# Reading an antibody interface on a nucleotidyl transferase domain

The starting design is an antibody Fv set against a helix and neighbouring strands of a polymerase nucleotidyl transferase domain-containing protein from the Terrabacteria group.

Target: MDPIVGDRLEEVAALCRAANIRRLDLFGSAALGTVDPETSDLDYVVDLGEYEPGVAMRYLRFAEALGTLFGRAVDLGTVPSIKDPTFKAEVDRTSRRIFGEQ

Starting design: VH: EVQLVESGGGLVRPGRSLRLSCTVSGFTSRTYVISWVRQAPGKGLEWISFISKRKYLVTKEYAASVKGRFTISRDDSKNIAYLQMNSLKTEDTAVYYCTRFMFIPTPGHVHAAMDVWGQGTTVTVSS VL: DIQMTQSPSSLSASVGDRVTITCRTSQDISDDLAWYQQKPGKAPKLLIFDASNLHTGVPSRFSGSGSGTVFTLTISSLQPEDFAAYYCQQYENSPFTFGQGTRLEIK

Backbone model:
Amino acid sequence: MDPIVGDRLEEVAALCRAANIRRLDLFGSAALGTVDPETSDLDYVVDLGEYEPGVAMRYLRFAEALGTLFGRAVDLGTVPSIKDPTFKAEVDRTSRRIFGEQ
Amino acid sequence: EVQLVESGGGLVRPGRSLRLSCTVSGFTSRTYVISWVRQAPGKGLEWISFISKRKYLVTKEYAASVKGRFTISRDDSKNIAYLQMNSLKTEDTAVYYCTRFMFIPTPGHVHAAMDVWGQGTTVTVSS
Amino acid sequence: DIQMTQSPSSLSASVGDRVTITCRTSQDISDDLAWYQQKPGKAPKLLIFDASNLHTGVPSRFSGSGSGTVFTLTISSLQPEDFAAYYCQQYENSPFTFGQGTRLEIK
């Protein structure tokens, strides 16, 4: 795991608790420790739990909060949104749980 | 500065279709949310739809009054959002505004606002 | 759907008056509430976001307060240019419902 994310795991956990996130996984270059400090986006998959009224706003606010924490673009998928075979393979190959139960 | 310009309004008969466009100009972030809000003559404001397009997820929502009949979309290569309106009814007669629903992150809080509005385009559905 | 009820529906007041408009919600929306001003023939203009934050360029005579289910918009000293309709809106949950509006008329 790249230190850009690894050094801030407690701050990430605080954001997850505030947004009532069930699980958060990191994938891609940040999970492999290969982030380009100048250009790489941080890639996540989030499990928002039960899809209740307000879930769209929880997702959007959470994505913006993560981006603010890291001072860079974050790309946030959900478990149902992982349909593209190439995207799914990248997630399966590289993902690491950073918040929540296994 | 960011500007939104609606187009595509007009007079149509019930049961027909129209497509509205919202052209976005100025500095824009691809993380912003485009909404459509309408106002029937002499009435208040009604939110009808939004679209958020992010790398891994496109989120669309609709008011019950238009769900199944209206489709929101956007083409970020052209900086245009669309509202496809099918099976139009007389109660769809309104001025249609597009607006930017934007998140404003600050330390410890993420603010939200519909901070930029277009001038509106008029749709009249009449026999 | 979250119901938004404004009171009063219309109001007449004199220049210099303090006016208060109330927005009540059917559910707790935390502070996810905005206030808009709309003049005849014009698009709405954002005044207040997140219940109490004044939008850039809005005169300081406008203020917002409240949280949960009851919110107020206050104009501390009414000016002639404040003749308009005023709307509250929640954005806690879609649909992002508006109040029915308040018409403010200057005597």

Numbering runs sequentially along each chain. Binder residues are labelled heavy-chain or light-chain, and residues without a chain label are the target's. Every structure and outcome here is a model's prediction, not a laboratory measurement.

CDR-H3 and the light chain cover the helix carrying target Met57, Leu60, Arg61 and Glu64. CDR-H2 reaches across to the strands around Asp75. Each variant is compared with the baseline, the best design so far.

## The helix face and adjoining strands

What do heavy-chain F103L and light-chain E92L do to affinity? Heavy-chain Phe103 lies across target Met57, Leu60, Arg61 and Glu64, while light-chain Glu92 grazes Gly54 and Met57.

They lower predicted affinity. Heavy-chain Leu103 keeps only Leu60 and Glu64, light-chain Leu92 stays peripheral, and heavy-chain Arg54 loses its salt bridge to Glu64. Thinner coverage of the helix may contribute, but neither mutation is tested alone.

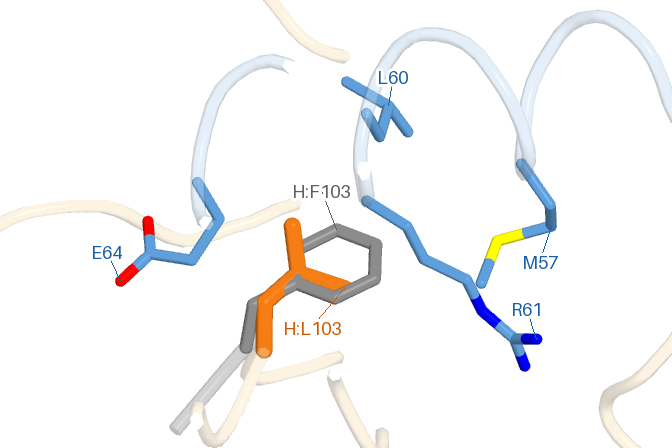
Heavy-chain F103L beside Met57, Leu60, Arg61 and Glu64, with the old side chain gray, the new one orange and target residues blue. Dashes in these pictures mark polar contacts in a single prediction; the discussion ignores those that don't recur across predictions.

How does heavy-chain R54Y with H109W stack up against the baseline? Heavy-chain Arg54 rests on target Tyr59 and pairs with Glu64; heavy-chain His109 skims Arg61.

It falls far behind in predicted binding. The tyrosine meets Tyr59 and Ala63 without the salt bridge, and the tryptophan leans on Arg61. Heavy-chain Tyr56 loses Asp43 and Leu76, suggesting that the bulkier rings disturb how CDR-H2 sits.

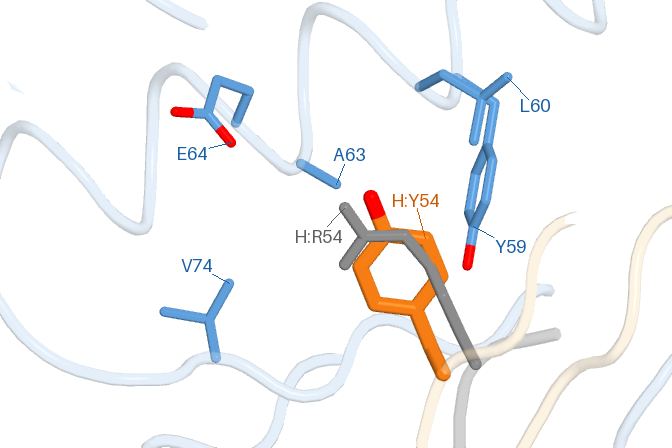
Heavy-chain R54Y near Tyr59, Ala63 and Glu64.

Do heavy-chain F101R and H109G cost anything in binding? Heavy-chain Phe101 sits against target Met57, and heavy-chain His109 lies at the edge of Arg61.

Yes, the predicted loss is large, and the model cannot place the binder reliably. A charge beside greasy Met57 is a plausible cause, though glycine could also loosen the loop.

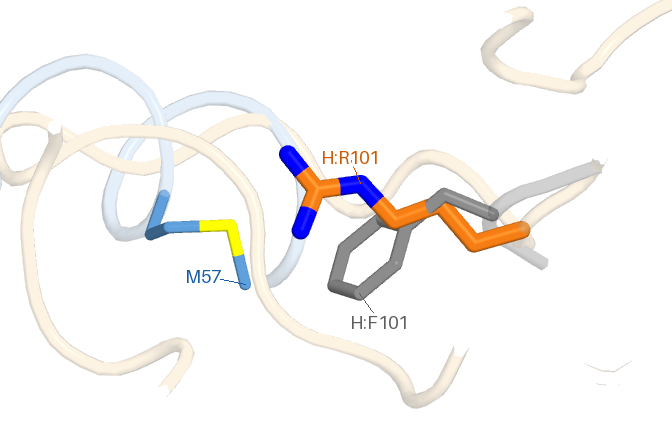
Heavy-chain F101R beside Met57, with the variant laid onto the earlier design's pose.

Is binding up, down or flat after heavy-chain T31Y and light-chain N93D? Heavy-chain Thr31 brushes target Glu64. Light-chain Asn93 touches Pro53 and Gly54, hydrogen-bonding to the latter's backbone.

The prediction is flat. The tyrosine gains a hydrogen bond to Asp75, while the aspartate keeps only its contact with Gly54. These changes may cancel, or both may matter little.

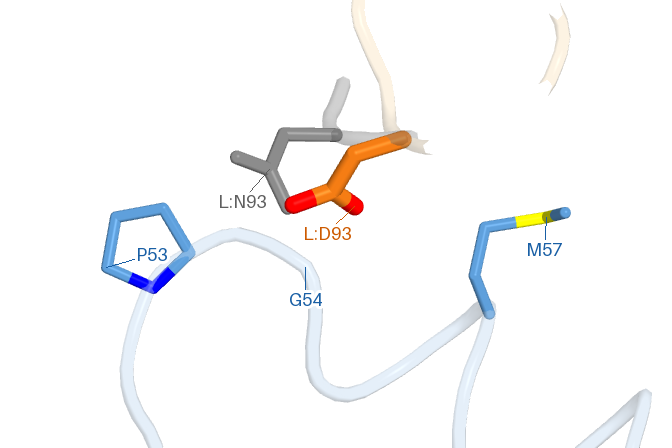
Light-chain N93D near Pro53, Gly54 and Met57.

What follows for target engagement from heavy-chain S52Y and R54S? Heavy-chain Ser52 contacts target Leu60, and heavy-chain Arg54 spans Tyr59 and Glu64.

Probably no change, by the prediction. The tyrosine covers Tyr59 and Leu60, perhaps compensating for the short serine. The Glu64 salt bridge goes, as does the one between heavy-chain Lys55 and Asp75, so neither seems indispensable here.

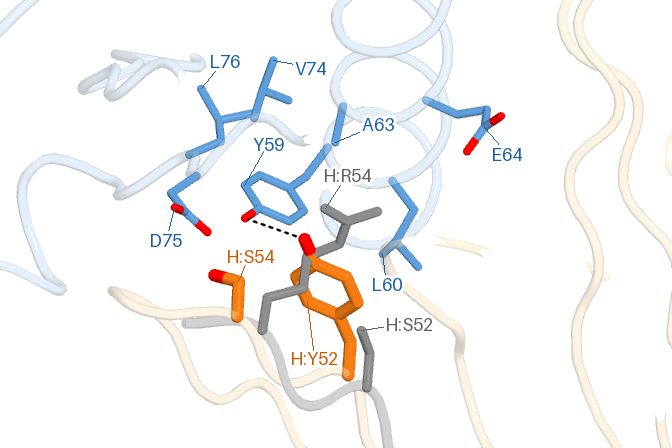
Heavy-chain R54S and S52Y near Tyr59, Leu60, Glu64 and Asp75.

What do heavy-chain T31S, K55D and Y56R, with light-chain D32E, do to affinity? Heavy-chain Thr31 is marginal, heavy-chain Lys55 pairs with target Asp75, and light-chain Asp32 pairs with Arg61. Heavy-chain Tyr56 nestles among Phe27, Asp43, Asp75, Leu76, Gly77 and Phe87, hydrogen-bonding to Asp43 and, through backbone, Ser81.

They sharply lower predicted affinity, leaving no dependable pose. Facing Asp75 with another acid and putting a charge into a partly aromatic pocket both look unfavorable, but the blame cannot be divided.

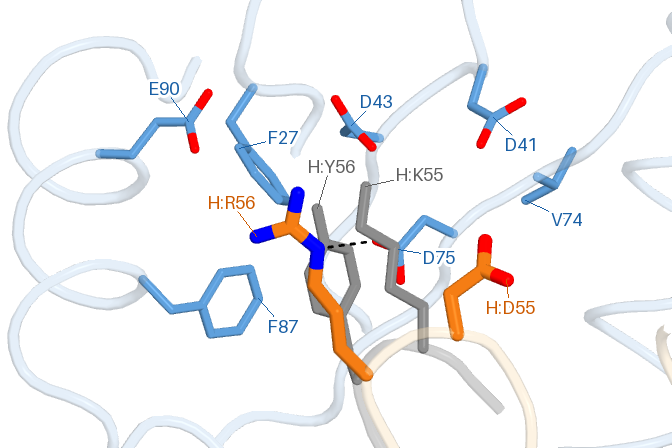
Heavy-chain Y56R and K55D near Phe27, Asp43, Asp75 and Phe87.

How does heavy-chain Y56F with light-chain N93Q compare with the baseline? The tyrosine's hydroxyl bonds to target Asp43, and the asparagine bonds to the Gly54 backbone.

It is roughly level in predicted binding. Phenylalanine keeps the pocket contacts without the Asp43 hydrogen bond, and glutamine touches only Pro53. The ring apparently matters more than its hydroxyl.

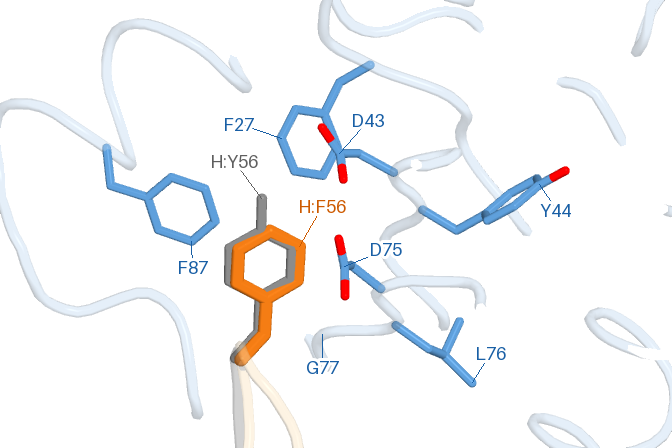
Heavy-chain Y56F among Phe27, Asp43, Leu76, Gly77 and Phe87.

## Around target Arg61

Does light-chain Y91D cost anything in binding? The tyrosine makes only glancing contact with target Met57 and Arg61.

No, predicted binding improves, and this variant becomes the baseline. Light-chain Asp91 and Glu92 both form backbone hydrogen bonds with Arg61, although light-chain Asn93 loses its bond to Gly54. This mutation stands alone, so it earns the credit: a small acid probably suits the positive arginine better than a loosely placed ring.

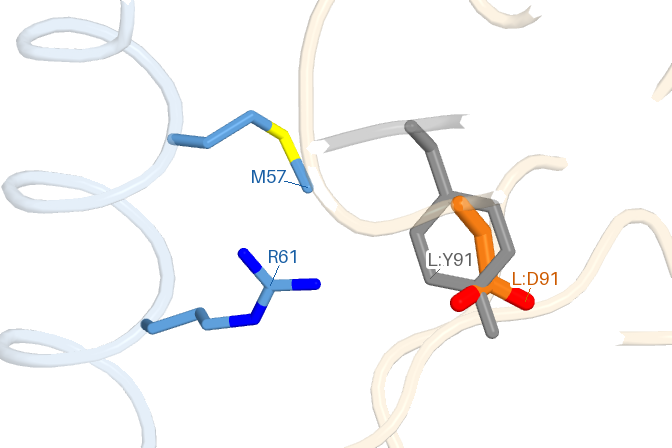
Light-chain Y91D beside Met57 and Arg61.

Is binding up, down or flat after heavy-chain L57V and H111G plus light-chain E92K and N93E? Heavy-chain Leu57 touches target Tyr59, and heavy-chain His111 has no lasting contact. Light-chain Glu92 has its backbone bond to Arg61, and light-chain Asn93 touches Gly54.

It is up in the prediction, and all four mutations carry forward. Valine contacts Tyr59 and Gly77, glycine stays clear of the target, lysine is peripheral, and the new glutamate meets Pro53. Light-chain Asp91 gains a salt bridge to Arg61, while heavy-chain Arg54 loses its bridge to Glu64. Better pairing with Arg61 may help, but no single mutation can claim the gain.

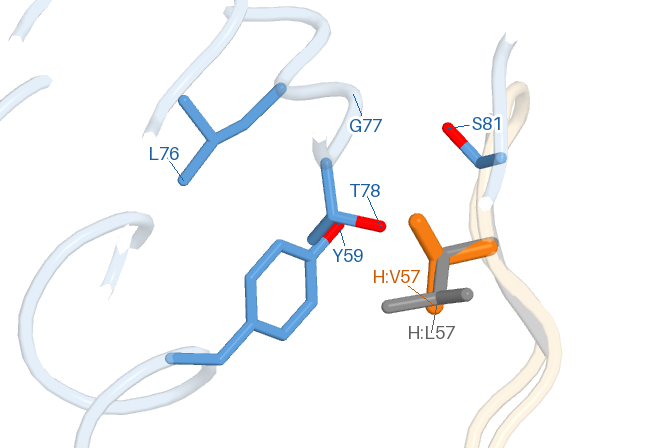
Heavy-chain L57V near Tyr59, Leu76 and Gly77.

What should heavy-chain F103Y and V110I mean for target engagement? Heavy-chain Phe103 covers target Met57, Leu60, Arg61 and Glu64. Heavy-chain Val110 contacts Arg61, Glu64 and Ala65, with a backbone hydrogen bond to Arg61.

Probably weaker engagement, the model says. The tyrosine leaves Met57 and Leu60 and makes a backbone hydrogen bond with Thr68, while isoleucine reaches Leu15. Across the interface, heavy-chain Tyr56 loses Phe27 and Asp43. The larger side chains may shift the whole binder.

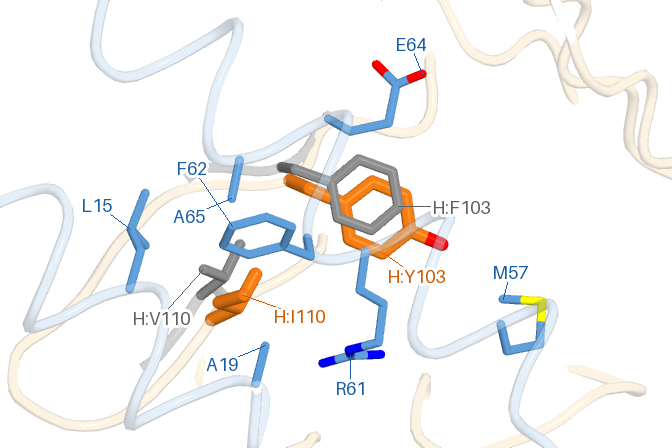
Heavy-chain F103Y and V110I near Leu15, Met57, Arg61 and Glu64, with the old binder laid onto the new pose.

What do heavy-chain K55R, F101W and F103V, with light-chain S94V, do to affinity? The lysine pairs with target Asp75, both phenylalanines touch Met57, and the serine grazes Pro53.

Nothing meaningful; predicted affinity holds steady. Arginine preserves the salt bridge and tryptophan stays on Met57. Heavy-chain Val103 retains only Glu64, while light-chain Val94 bonds backbone to backbone with Pro53. The other mutations may offset the reduced helix coverage.

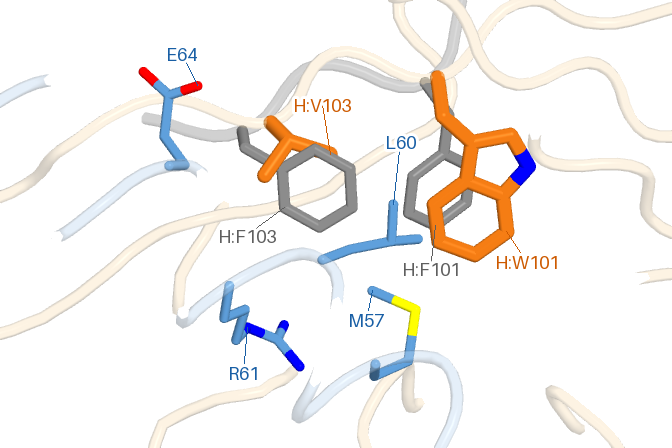
Heavy-chain F103V and F101W near Met57, Leu60, Arg61 and Glu64.

## CDR-H2 and its neighbours

Where does a variant with heavy-chain S52P, Y56W and V57I plus light-chain D32S stand against the baseline? The serine touches target Leu60, the tyrosine fills the Phe27 and Phe87 pocket, the valine meets Tyr59 and Gly77, and the aspartate pairs with Arg61.

It is behind in predicted binding. Proline scarcely reaches Leu60, tryptophan loses Phe27 and the Asp43 bond, and isoleucine trades Gly77 for Thr78. Light-chain Ser32 offers Arg61 only a hydrogen bond. Poorer pocket fit and lost charge pairing are both plausible causes.

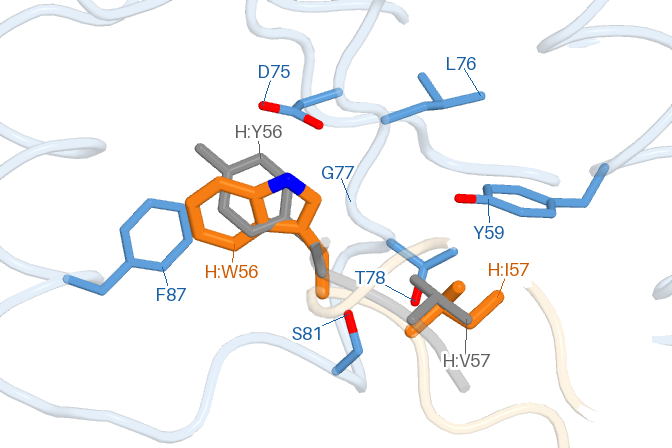
Heavy-chain Y56W and V57I near Tyr59, Gly77, Thr78 and Phe87.

Does heavy-chain Y32P cost anything in binding? This CDR-H1 tyrosine has no stable contact with the target.

There is no predicted cost, and the baseline stays. Proline makes no contact either. Heavy-chain Arg30 gains a salt bridge to target Glu64 and heavy-chain Glu61 meets Ala56, without evident benefit.

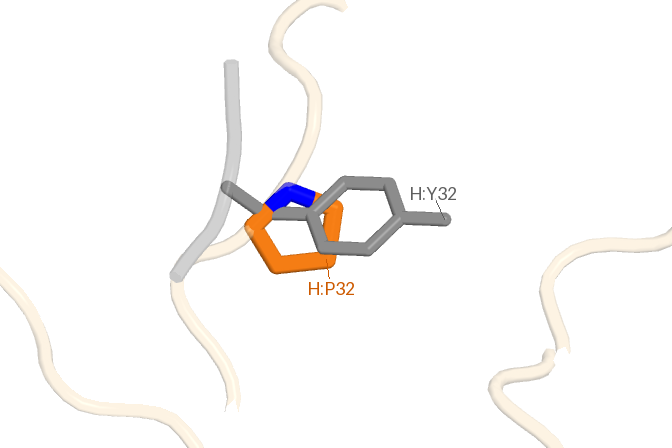
Heavy-chain Y32P, with no target residue close enough to be drawn.

Is binding up, down or flat after heavy-chain Y56I and F103Y? The tyrosine occupies the pocket beside the target's strands, and the phenylalanine spans the helix from Met57 to Glu64.

It is far down in the prediction. Isoleucine keeps only Phe87, and the new tyrosine loses Met57. A salt bridge from heavy-chain Lys55 to Asp41 does not rescue the variant. A branched side chain probably fills the pocket poorly, though F103Y may share the blame.

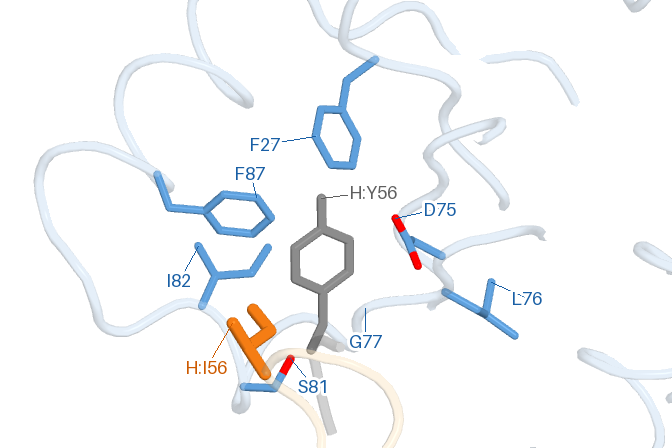
Heavy-chain Y56I near Phe27, Leu76, Gly77 and Phe87.

How should heavy-chain S52Y with F103Y affect target engagement? Both original residues touch target Leu60, and the phenylalanine also covers Met57, Arg61 and Glu64.

The model expects much weaker engagement. Heavy-chain Tyr103 keeps those contacts and heavy-chain Tyr52 adds Tyr59, but heavy-chain Arg54 loses Tyr59 and heavy-chain Lys55 loses its Asp75 bridge. S52Y is tolerated earlier alongside R54S, so crowding is possible, and every variant with F103Y fares poorly. The contacts alone do not explain so large a drop.

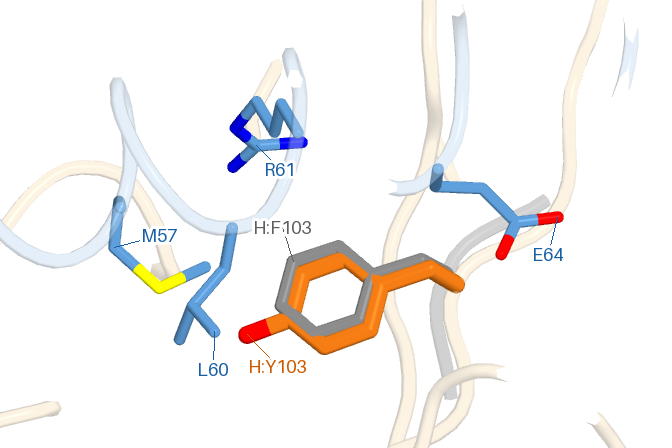
Heavy-chain F103Y beside Met57, Leu60, Arg61 and Glu64.

## Around target Met57

What do heavy-chain F103M and light-chain F96L do to affinity? Both rings contact target Met57, with the heavy-chain one extending to Leu60, Arg61 and Glu64.

They raise predicted affinity, and both join the baseline. Methionine keeps Met57, Leu60 and Glu64, and leucine keeps Met57. Light-chain Ser94 gains a backbone-to-backbone bond with Pro53, and heavy-chain Glu61 meets Ala56. More flexible hydrophobic side chains may let the loops settle around the helix, though the credit belongs to the pair.

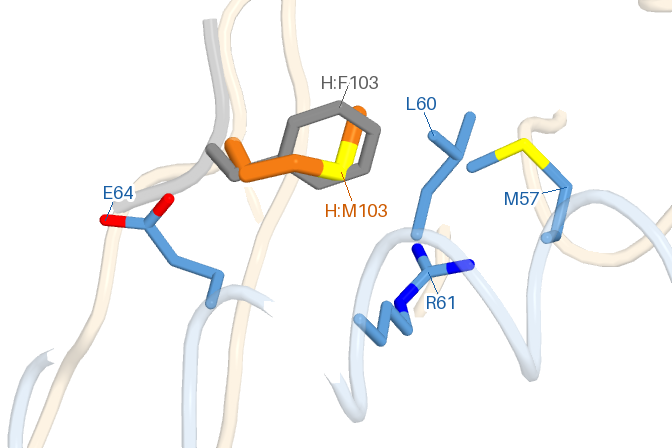
Heavy-chain F103M beside Met57, Leu60, Arg61 and Glu64.

How do heavy-chain F101Y, P105L and G111S with light-chain D32S stack up against the baseline? The phenylalanine touches target Met57, the proline meets Glu64 and Thr68, the glycine makes no steady contact, and the aspartate pairs with Arg61.

They trail far behind in predicted binding. Tyrosine keeps Met57, leucine keeps only Thr68, and heavy-chain Ser111 remains out of contact. Light-chain Ser32 hardly reaches Arg61, and light-chain Leu96 loses Met57. The missing salt bridge and an altered CDR-H3 shape are likely contributors.

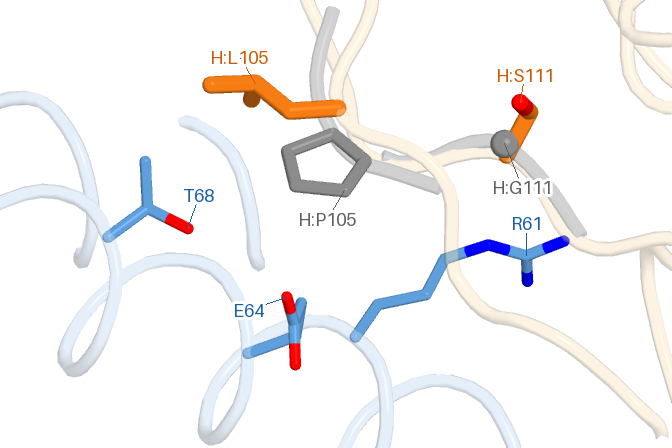
Heavy-chain P105L and G111S near Arg61, Glu64 and Thr68.

Does heavy-chain F101N cost anything in binding? The phenylalanine's one steady partner is target Met57.

Yes, predicted binding weakens. Asparagine makes no lasting contact, heavy-chain Met103 also loses Met57, and heavy-chain Pro105 loses Glu64. This lone mutation suggests that the ring both covers Met57 and supports the surrounding loop.

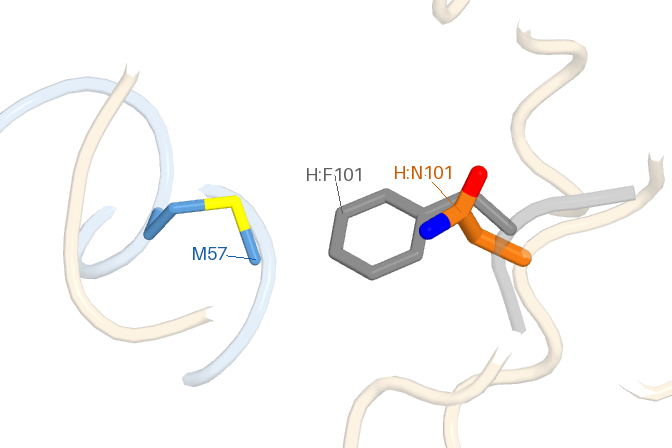
Heavy-chain F101N beside Met57.

## What the target asks of a binder

The best design carries heavy-chain L57V, F103M and H111G with light-chain Y91D, E92K, N93E and F96L. Its predicted binding is far better than the start's, and its interface is modelled with confidence.

Final design: VH: EVQLVESGGGLVRPGRSLRLSCTVSGFTSRTYVISWVRQAPGKGLEWISFISKRKYVVTKEYAASVKGRFTISRDDSKNIAYLQMNSLKTEDTAVYYCTRFMMIPTPGHVGAAMDVWGQGTTVTVSS VL: DIQMTQSPSSLSASVGDRVTITCRTSQDISDDLAWYQQKPGKAPKLLIFDASNLHTGVPSRFSGSGSGTVFTLTISSLQPEDFAAYYCQQDKESPLTFGQGTRLEIK

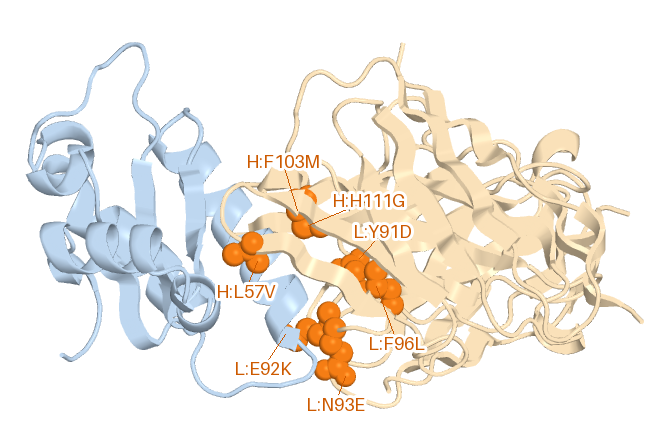
The final complex, with the target pale blue, the binder pale orange and side chains that differ from the start as orange spheres.

The predictions favor hydrophobic cover for target Met57 and Leu60, supplied here by heavy-chain Phe50, Phe101 and Met103, with light-chain Leu96 on Met57. Heavy-chain position 101 does best with phenylalanine or, in one combination, tryptophan. Asparagine there hurts, and variants with arginine or tyrosine fare badly.

Target Arg61 favors short acids at light-chain positions 32 and 91, alongside the backbone bond from heavy-chain Val110. The pocket by Phe27 and Phe87 favors tyrosine or phenylalanine at heavy-chain position 56, with lysine or arginine at heavy-chain position 55 facing Asp75. Light-chain position 93 is permissive, and a salt bridge to Glu64 appears optional.

The predictions discourage tyrosine at heavy-chain position 103, replacing light-chain Asp32, and arginine, isoleucine or tryptophan at heavy-chain position 56, although each of these warnings rests on variants with several mutations.